User: The target is an antitoxin, possibly just one domain of it.

Target sequence: MQVTSVSDARAGLSRIIGSFRDGSDEPVIIGSHRRPQAVLLPYDRFLALTEAGPAKIGLDRLRAQRALIERLAALSHLGDVQVYGSIARGDQTELSDVDLLVTPQTDATLFDVAQFEIDMEALLGVPVSVVSAAALNPEHDATILREAVRL

Starting minibinder: SEELDEYLERLGRIVERFAKNPKSFINSNFTEKDIEQYEKFVKKLQELLAKEEKTKEDLEEIADTFDELSELFEKYGLNFPFDREELERLIN

Here is the predicted structure of the unmutated complex.
Amino acid sequence: MQVTSVSDARAGLSRIIGSFRDGSDEPVIIGSHRRPQAVLLPYDRFLALTEAGPAKIGLDRLRAQRALIERLAALSHLGDVQVYGSIARGDQTELSDVDLLVTPQTDATLFDVAQFEIDMEALLGVPVSVVSAAALNPEHDATILREAVRL
Amino acid sequence: SEELDEYLERLGRIVERFAKNPKSFINSNFTEKDIEQYEKFVKKLQELLAKEEKTKEDLEEIADTFDELSELFEKYGLNFPFDREELERLIN
């Protein structure tokens, strides 16, 4: 993400707010010397973040960010993002990891899976585990396949 | 050289995921010997990629170790696209 200076943010504030009204959900990072110090968010995104809390992520919280999550997956050549584990069952705690199942697209690699894991941990602020459907053994991993739900 | 440094830094972040969360990458068909090899290769890559200054020999050892890891994944049909030629291009 790019860091916007205080003076540039001030000068462009009405345009930034207008873009949020028009449907942009891209955060504006404000700071100096490329050091983030503040952020502008659409108000509904702020409410979603404060209501969910960083330590407990549920299925509704993930679905609220579905468009961004699917875009991040597509950048890593992954699709069909599903949730499994405690969040899919609805018994997650503040200590629960986020468990995701993805379907590799043509030419997707384990590097892409690792990159998507990195991106999702940065987005969510909690541990994330991503498993590729291509790596599953139906005999050993039947529970994952049964409990996985689409975003 | 700046392009090479960025490439190696990206590889380092990826290898940290292999180390931190192996269940995302280990196929459930891996034998105990396969898991030992995975752990050995990942640890070796962590050590090499963490060096602040890397010799040409270090870079070749990184490439060799990724090739060995690639062979392990390919044994189980997992796509692991270490492109040795891309690394060699960035060195030269």
């Amino acid at each position: 993400m790019q860091v916007t200076s205080v003076s540039d943010a001030r000068a462009g504030l009405s345009r930034i707010i207008g873009s949020f009204r028009d449907g942009s959900d891209e955060p504006v990072i404000i700071g100096s010397h490329r050091r983030p110090q503040a952020v502008l968010l659409p108000y509904d995104r702020f409410l979603a973040l404060t209501e969910a809390g960083p330590a407990k992520i549920g299925l509704d919280r993930l679905r609220a960010q579905r468009a961004l999550i699917e875009r991040l997956a597509a950048l890593s050549h992954l699709g069909d993002v599903q949730v499994y584990g405690s969040i899919a069952r609805g018994d997650q705690t503040e200590l629960s990891d986020v468990d995701l199942l993805v379907t590799p697209q043509t030419d997707a690699t384990l590097f892409d899976v690792a990159q998507f894991e990195i991106d999702m941990e940065a987005l969510l602020g909690v541990p994330v585990s991503v498993v590729s459907a291509a790596a599953l053994n139906p005999e050993h991993d039947a529970t994952i396949l049964r409990e996985a739900v689409r975003l | 050289s700046e392009e090479l440094d960025e490439y190696l830094e990206r590889l380092g972040r990826i290898v940290e995921r292999f180390a931190k969360n192996p269940k995302s990458f280990i196929n459930s068909n891996f034998t105990e010997k396969d898991i030992e090899q995975y752990e050995k290769f990942v640890k070796k890559l962590q050590e090499l990629l963490a060096k602040e200054e890397k010799t040409k020999e270090d870079l070749e050892e990184i490439a060799d170790t990724f090739d060995e890891l690639s062979e392990l994944f390919e044994k189980y049909g997992l796509n692991f696209p270490f492109d040795r030629e891309e690394l060699e291009r960035l060195i030269n």

Expert: All structures and outcomes here are computed predictions, and none has been tested experimentally.

User: Rate p.Asn21Asp, p.Asn29Phe and p.Phe73Leu together as a modification to the binder's binding.

Expert: Very harmful, the predictions say. Originally, binder Asn21 and Asn29 hydrogen-bond to target Glu117 and Asn137, respectively, and Phe73 rests against target Leu110. The variant cannot be placed reliably on the target. Aspartate may repel Glu117, but the three effects cannot be separated. The starting design remains the reference, the best so far, on which each round builds.

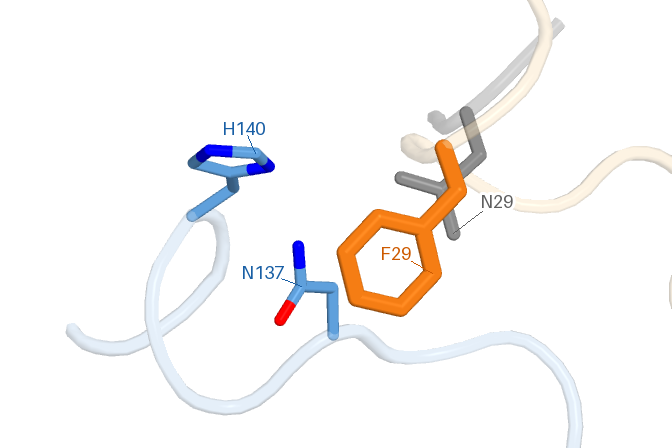
The p.Asn29Phe site, with the old side chain in gray, the new one in orange, and target Asn137 and His140 in blue. The close-ups each come from a single predicted structure, whose polar contacts are dashed; a bond that most other predictions lack is treated as absent in the text.

User: Is binding gained or reduced with p.Arg17Met?

Expert: Neither; predicted binding is about the same, so the reference stays. Arg17, in the binder's first helix, forms salt bridges with target Glu117 and Glu121 and a hydrogen bond to the Val128 backbone. Methionine gives these up but still lies against target Ala114, Glu117 and Ile118. The polar links may be dispensable, or offset by gains such as a salt bridge from binder Lys23 to target Asp99.

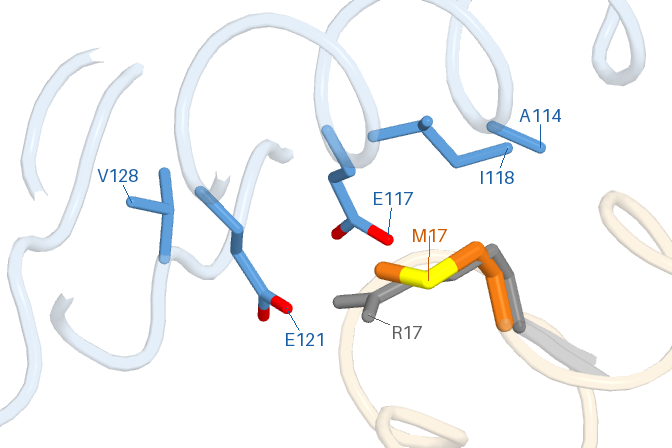
The p.Arg17Met change beside target Ala114, Glu117, Ile118, Glu121 and Val128.

User: Is the variant with p.Arg10Ile, p.Phe25Val and p.Asn27Thr a poorer binder than the reference?

Expert: Yes, it is predicted to be poorer and is set aside. Binder loop residue Phe25 covers target Leu110, Val113 and Ala114, whereas valine only grazes Leu110, and neighboring Ser24 loses its hydrogen bonds to the target. Binder position 27 trades a hydrogen bond to target Ala135's backbone for packing, and position 10 loses a faint contact with target Gln115. Lost hydrophobic coverage is a plausible cause, though not isolated here.

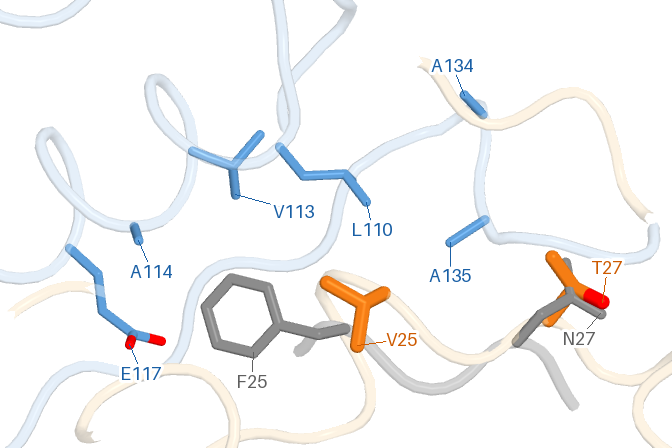
The p.Phe25Val and p.Asn27Thr changes near target Leu110, Val113, Ala114 and Ala135.

User: Tell me whether p.Phe18Asp affects how the binder binds the target.

Expert: It seems to: predicted binding weakens sharply, and the change is dropped. Phe18, in the binder's first helix, sits against target Phe111. With aspartate, no dependable complex emerges, probably because a small charged group suits that nonpolar surface poorly.

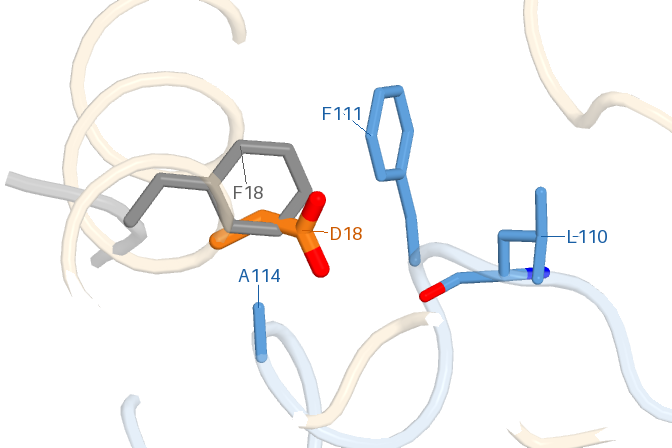
The p.Phe18Asp change with target Leu110, Phe111 and Ala114.

User: I'm deciding whether to order the p.Phe25Asn variant. Does it bind better or worse than the reference?

Expert: Worse; modelled binding drops, so binder Phe25 stays. Its ring spans target Leu110, Val113 and Ala114, while asparagine hardly reaches Leu110. This single change suggests that the patch needs a large nonpolar partner.

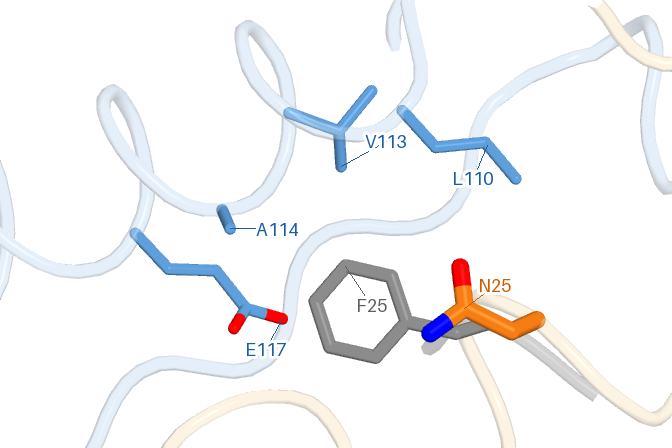
The p.Phe25Asn change facing target Leu110, Val113, Ala114 and Glu117.

User: Consider p.Ser24Leu. Does it raise, lower, or preserve binding?

Expert: It lowers predicted binding greatly and is not kept. Binder loop residue Ser24 hydrogen-bonds to target Glu117, Ser129 and the backbone of Val130. The leucine variant has no trustworthy bound arrangement. Leucine lacks the hydroxyl and is probably too bulky for this polar spot.

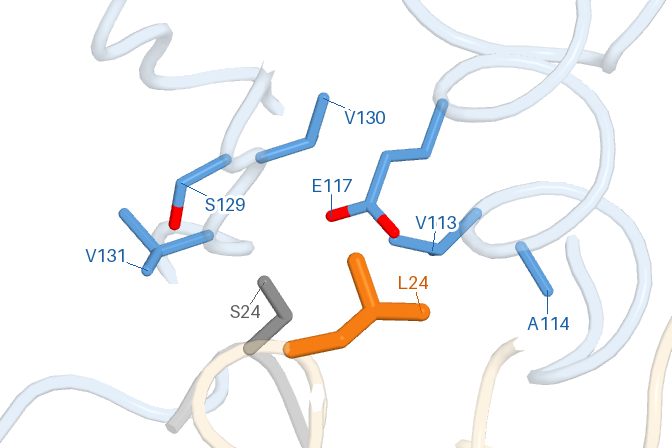
The p.Ser24Leu change among target Glu117, Ser129 and Val130.

User: Rate p.Phe80Leu for its effect on binding.

Expert: Beneficial, by prediction, and this variant becomes the reference. In the loop after the binder's third helix, Phe80 contacts target Leu110 and Phe111. Leucine retains Phe111, while binder Ser24 loses its bond to target Ser129. A smaller hydrophobic side chain might fit more comfortably, but the contacts don't explain the gain.

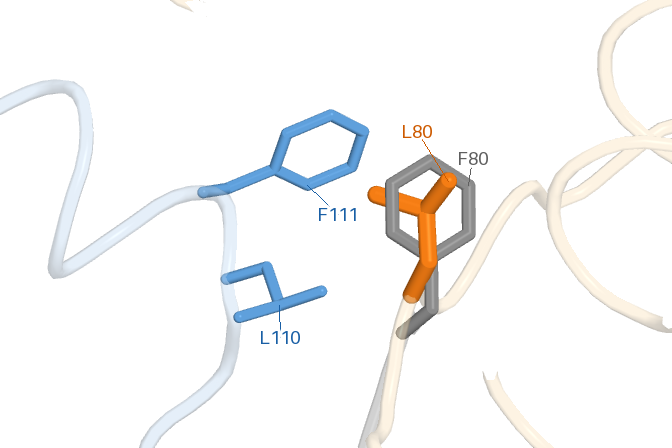
The p.Phe80Leu change next to target Leu110 and Phe111.

User: Is binding gained or reduced with p.Arg17Gln?

Expert: Gained, by a large computed margin; the reference now carries both Gln17 and Leu80. Glutamine keeps only the packing against target Ile118, giving up arginine's other contacts, including both salt bridges. Binder Arg10 gains a hydrogen bond to target Gln115. A neutral polar side chain may be cheaper to bury partly than arginine, but removing the charge cannot be the whole explanation, since methionine brings no gain.

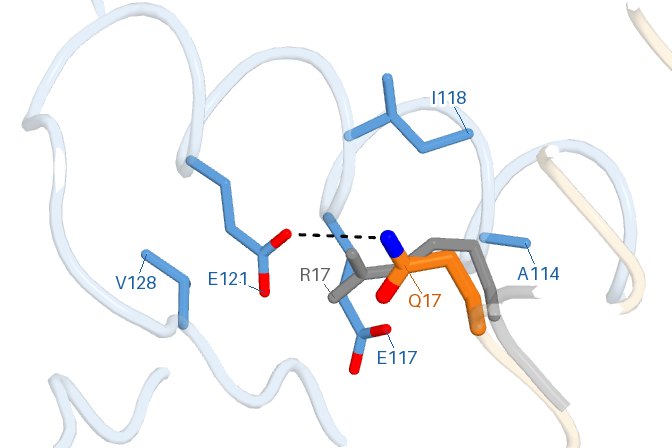
The p.Arg17Gln change with target Ala114, Glu117, Ile118, Glu121 and Val128.

User: Is the variant with p.Lys20Glu, p.Ser24Lys and p.Leu78Phe a poorer binder than the reference?

Expert: Yes, far poorer in the predictions, so the reference holds. Binder Lys20 pairs with target Glu121, Ser24 bonds to target Glu117, Ser129 and Val130, and Leu78 lies on target Ala134 and Ala135. The variant finds no convincing placement. Charge repulsion at position 20 and crowding at 24 are both possible causes.

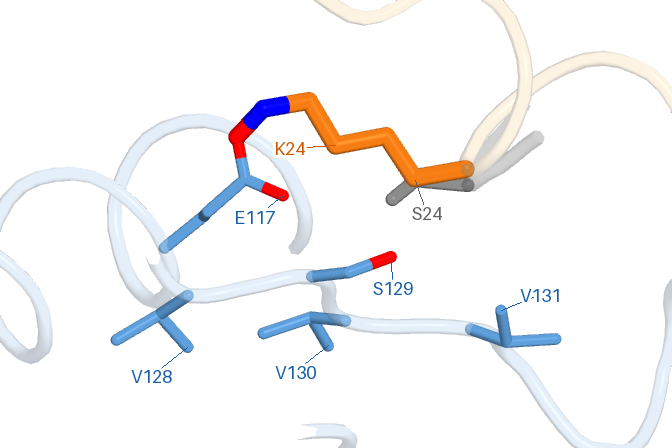
The p.Ser24Lys change near target Glu117, Val128, Ser129 and Val130.

User: Tell me whether p.Arg10Tyr affects binding.

Expert: It doesn't appear to in the predictions, and the reference is unchanged. Arg10, in the binder's first helix, hydrogen-bonds to target Gln115; tyrosine only brushes that residue and target Phe111. Binder Ser28 also gains contact with target His140, so small losses and gains may cancel.

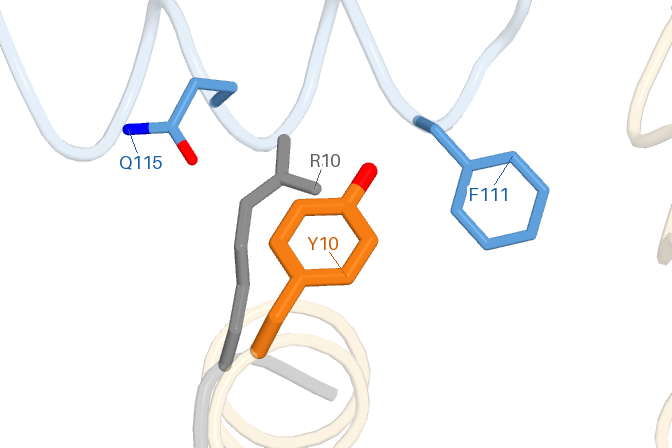
The p.Arg10Tyr change beside target Phe111 and Gln115.

User: I'm weighing an order for p.Ser24Lys with p.Asn29Tyr and p.Asn79His. Does that bind better or worse than the reference?

Expert: Much worse; expected binding falls steeply, and none is kept. Binder Lys24 forms a salt bridge with target Glu117 in place of serine's hydrogen bonds. Tyr29 leans on target Asn137 instead of bonding to it, and His79 loses asparagine's packing against target Thr109 and backbone bond to Leu110. The whole binder shifts, suggesting that a new salt bridge cannot replace the bonds that position its loops.

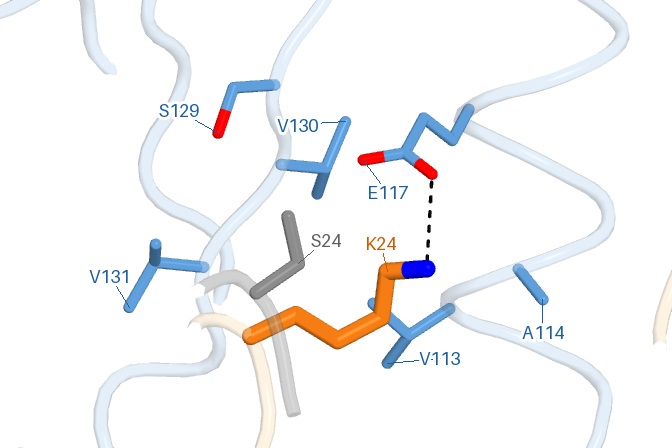
The p.Ser24Lys change with target Val113, Ala114, Glu117, Ser129 and Val130.

User: Consider p.Gln17His. Does it raise, lower, or preserve binding?

Expert: It lowers computed binding substantially, so binder Gln17 stays. Glutamine touches target Ile118; histidine adds packing against target Glu117 and Glu121 and a hydrogen bond to Glu117. Elsewhere, binder Phe18 gains target Phe111 and Leu78 loses target Ala134. These contacts don't readily explain the drop, though the rigid ring may fit awkwardly.

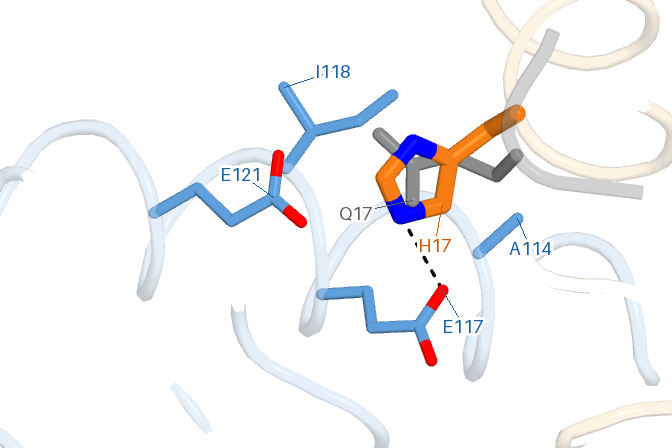
The p.Gln17His change facing target Ala114, Glu117, Ile118 and Glu121.

User: Rate the combination of p.Asn27Glu, p.Phe73Tyr and p.Leu80Val.

Expert: Most likely very harmful, as modelled, and it is discarded. Binder position 27 loses its hydrogen bond to target Ala135's backbone, Tyr73 scarcely meets target Leu110 where phenylalanine sits against it, and Val80 loses leucine's hold on target Leu110 and Phe111. Binder Leu78 and Asn79 also lose contacts, so that loop seems to loosen, though no single change can be blamed.

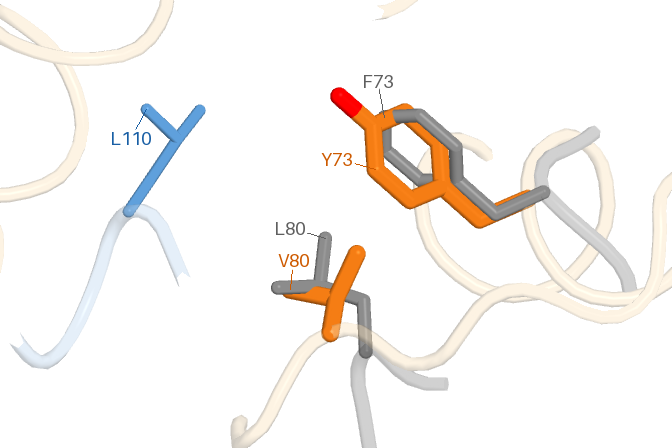
The p.Leu80Val and p.Phe73Tyr changes near target Leu110, with the old binder overlaid on the new pose.

User: Is binding gained or reduced with p.Phe25Ile?

Expert: Reduced, and heavily, in the predictions; binder Phe25 stays. Isoleucine only skims target Leu110 and leaves Val113 and Ala114, while binder Ser24 loses its bond to target Val130 and Arg10 its bond to target Gln115. Since asparagine also falls short, the ring's size and shape seem to matter beyond hydrophobicity alone.

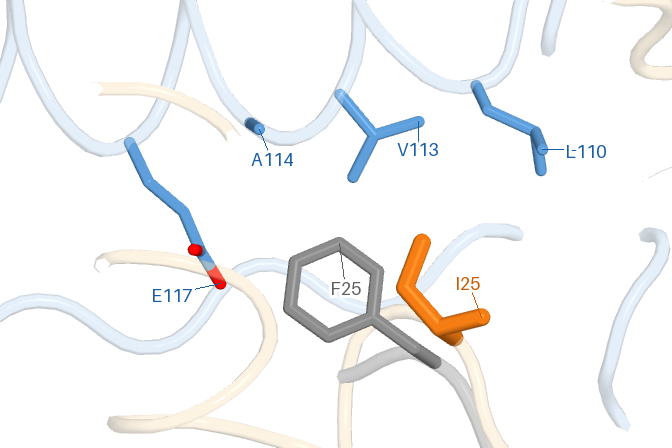
The p.Phe25Ile change with target Leu110, Val113, Ala114 and Glu117.

User: Is the variant with p.Arg13Phe, p.Phe25Val and p.Ser28His a poorer binder than the reference?

Expert: Yes, it is expected to be much poorer and goes no further. Binder Val25 loses the ring's hydrophobic contacts, His28 replaces a hydrogen bond to target Asp141 with glancing contacts, and position 13 stays peripheral. The binder shifts, and its Asn79 loses the backbone bond to target Leu110. This fits the other Phe25 replacements, although the accompanying changes may contribute.

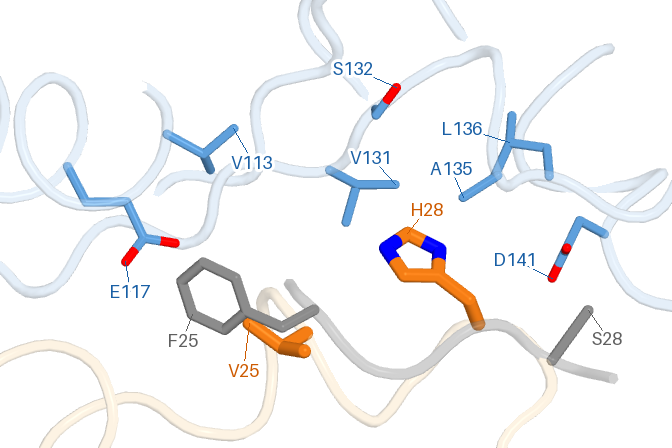
The p.Ser28His and p.Phe25Val changes near target Val113, Val131, Leu136 and Asp141.

User: Tell me whether p.Arg10Tyr, p.Glu16Asp and p.Pro81Gly together affect binding.

Expert: They seem to: predicted binding improves, and all three enter the reference. Binder Tyr10 settles against target Phe111, replacing arginine's bond to target Gln115. Gly81 retains only a trace of proline's contact with target Thr109 and Phe111, and position 16 has no lasting target contact either way. Binder Leu11, Ile14 and Gln17 all gain packing. A more flexible loop might let the first helix seat better, but no change earns individual credit, and p.Arg10Tyr alone is neutral.

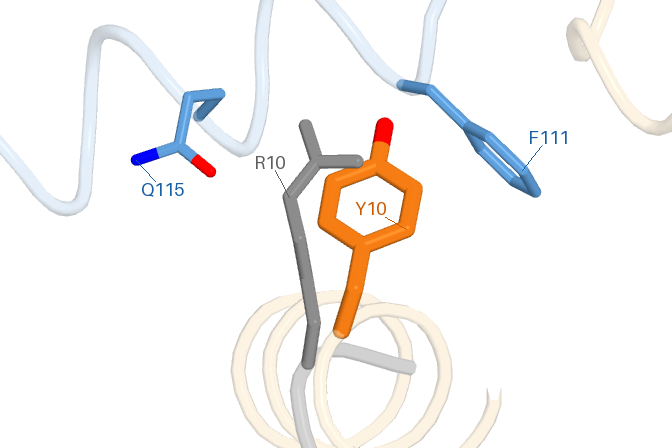
The p.Arg10Tyr change with target Phe111 and Gln115.

User: I'm deciding whether to order p.Leu11Ile. Does it bind better or worse than the reference?

Expert: Neither; it is predicted to be about the same, so Leu11 stays in the binder's first helix. Leucine rests on target Phe111, which isoleucine only just reaches, and binder Asn27 loses its packing against target Ala135. Those contacts appear to contribute little.

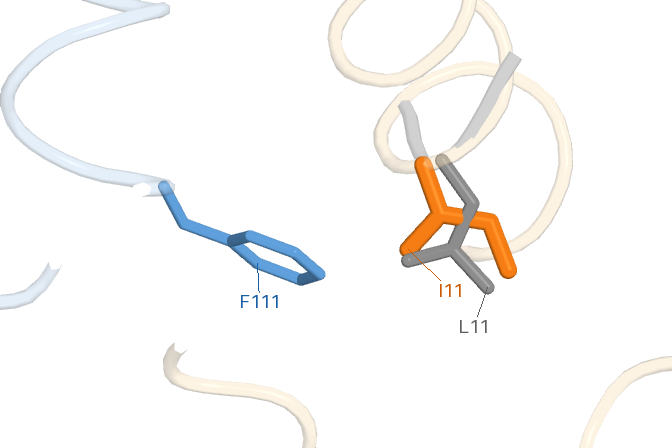
The p.Leu11Ile change beside target Phe111.

User: Consider p.Arg13Lys, p.Ser28Pro and p.Leu80Arg. Do they raise, lower, or preserve binding?

Expert: They lower modelled binding severely, and the reference stands. Binder Leu80 contacts target Phe111 and forms backbone hydrogen bonds with it and Leu110; arginine merely grazes target Thr109. Pro28 loses serine's bonds to target His140 and Asp141. Position 13 goes from lying near the like-charged target Arg35 to brushing target Ile118. Disruption of both loops probably outweighs any relief of repulsion.

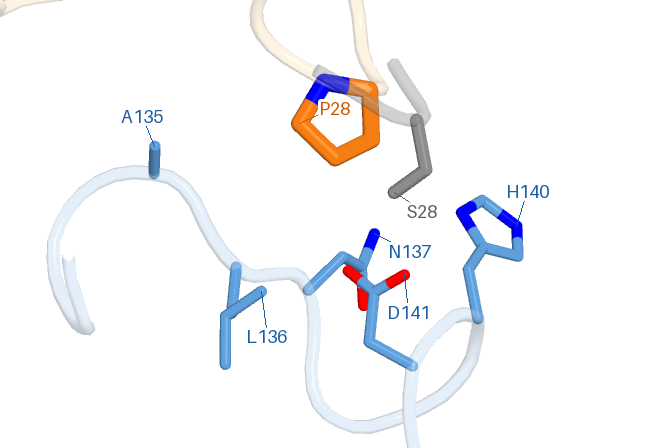
The p.Ser28Pro change among target Ala135, Asn137, His140 and Asp141.

User: Which design comes out best overall?

Expert: The one carrying p.Arg10Tyr, p.Glu16Asp, p.Arg17Gln, p.Phe80Leu and p.Pro81Gly. It is predicted to bind far better than the start, with a confidently modelled interface.

Its sequence: SEELDEYLEYLGRIVDQFAKNPKSFINSNFTEKDIEQYEKFVKKLQELLAKEEKTKEDLEEIADTFDELSELFEKYGLNLGFDREELERLIN

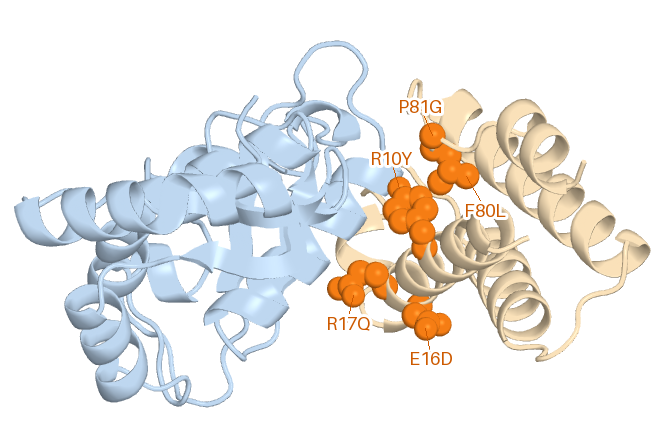
The whole final complex, with the target pale blue, the binder pale orange, and side chains differing from the start as orange spheres.

User: What does this target want from a binder?

Expert: The predictions favor hydrophobic coverage of the target helix bearing Leu110, Phe111, Val113 and Ala114. Binder Phe18 and Phe25 have the clearest support, with Ile14, Phe66 and Phe73 packing alongside. Leucine is preferred to phenylalanine at binder position 80, and glutamine to arginine, methionine or histidine at 17. Position 11 accepts leucine or isoleucine, while Tyr10, Asp16 and Gly81 are supported only as a set.

Around that core, the predictions favor small, polar Ser24 facing target Glu117 and the Val130 backbone. The best design also bonds binder Ser28 and Asn29 to the target's Asn137 to Asp141 stretch, and the backbone of binder residues 79 and 80 to target Leu110 and Phe111, though no single change isolates those bonds. The predictions argue against aspartate at binder position 18, bulk at 24, losing the ring at 25, and assuming that extra contacts or salt bridges make a better design.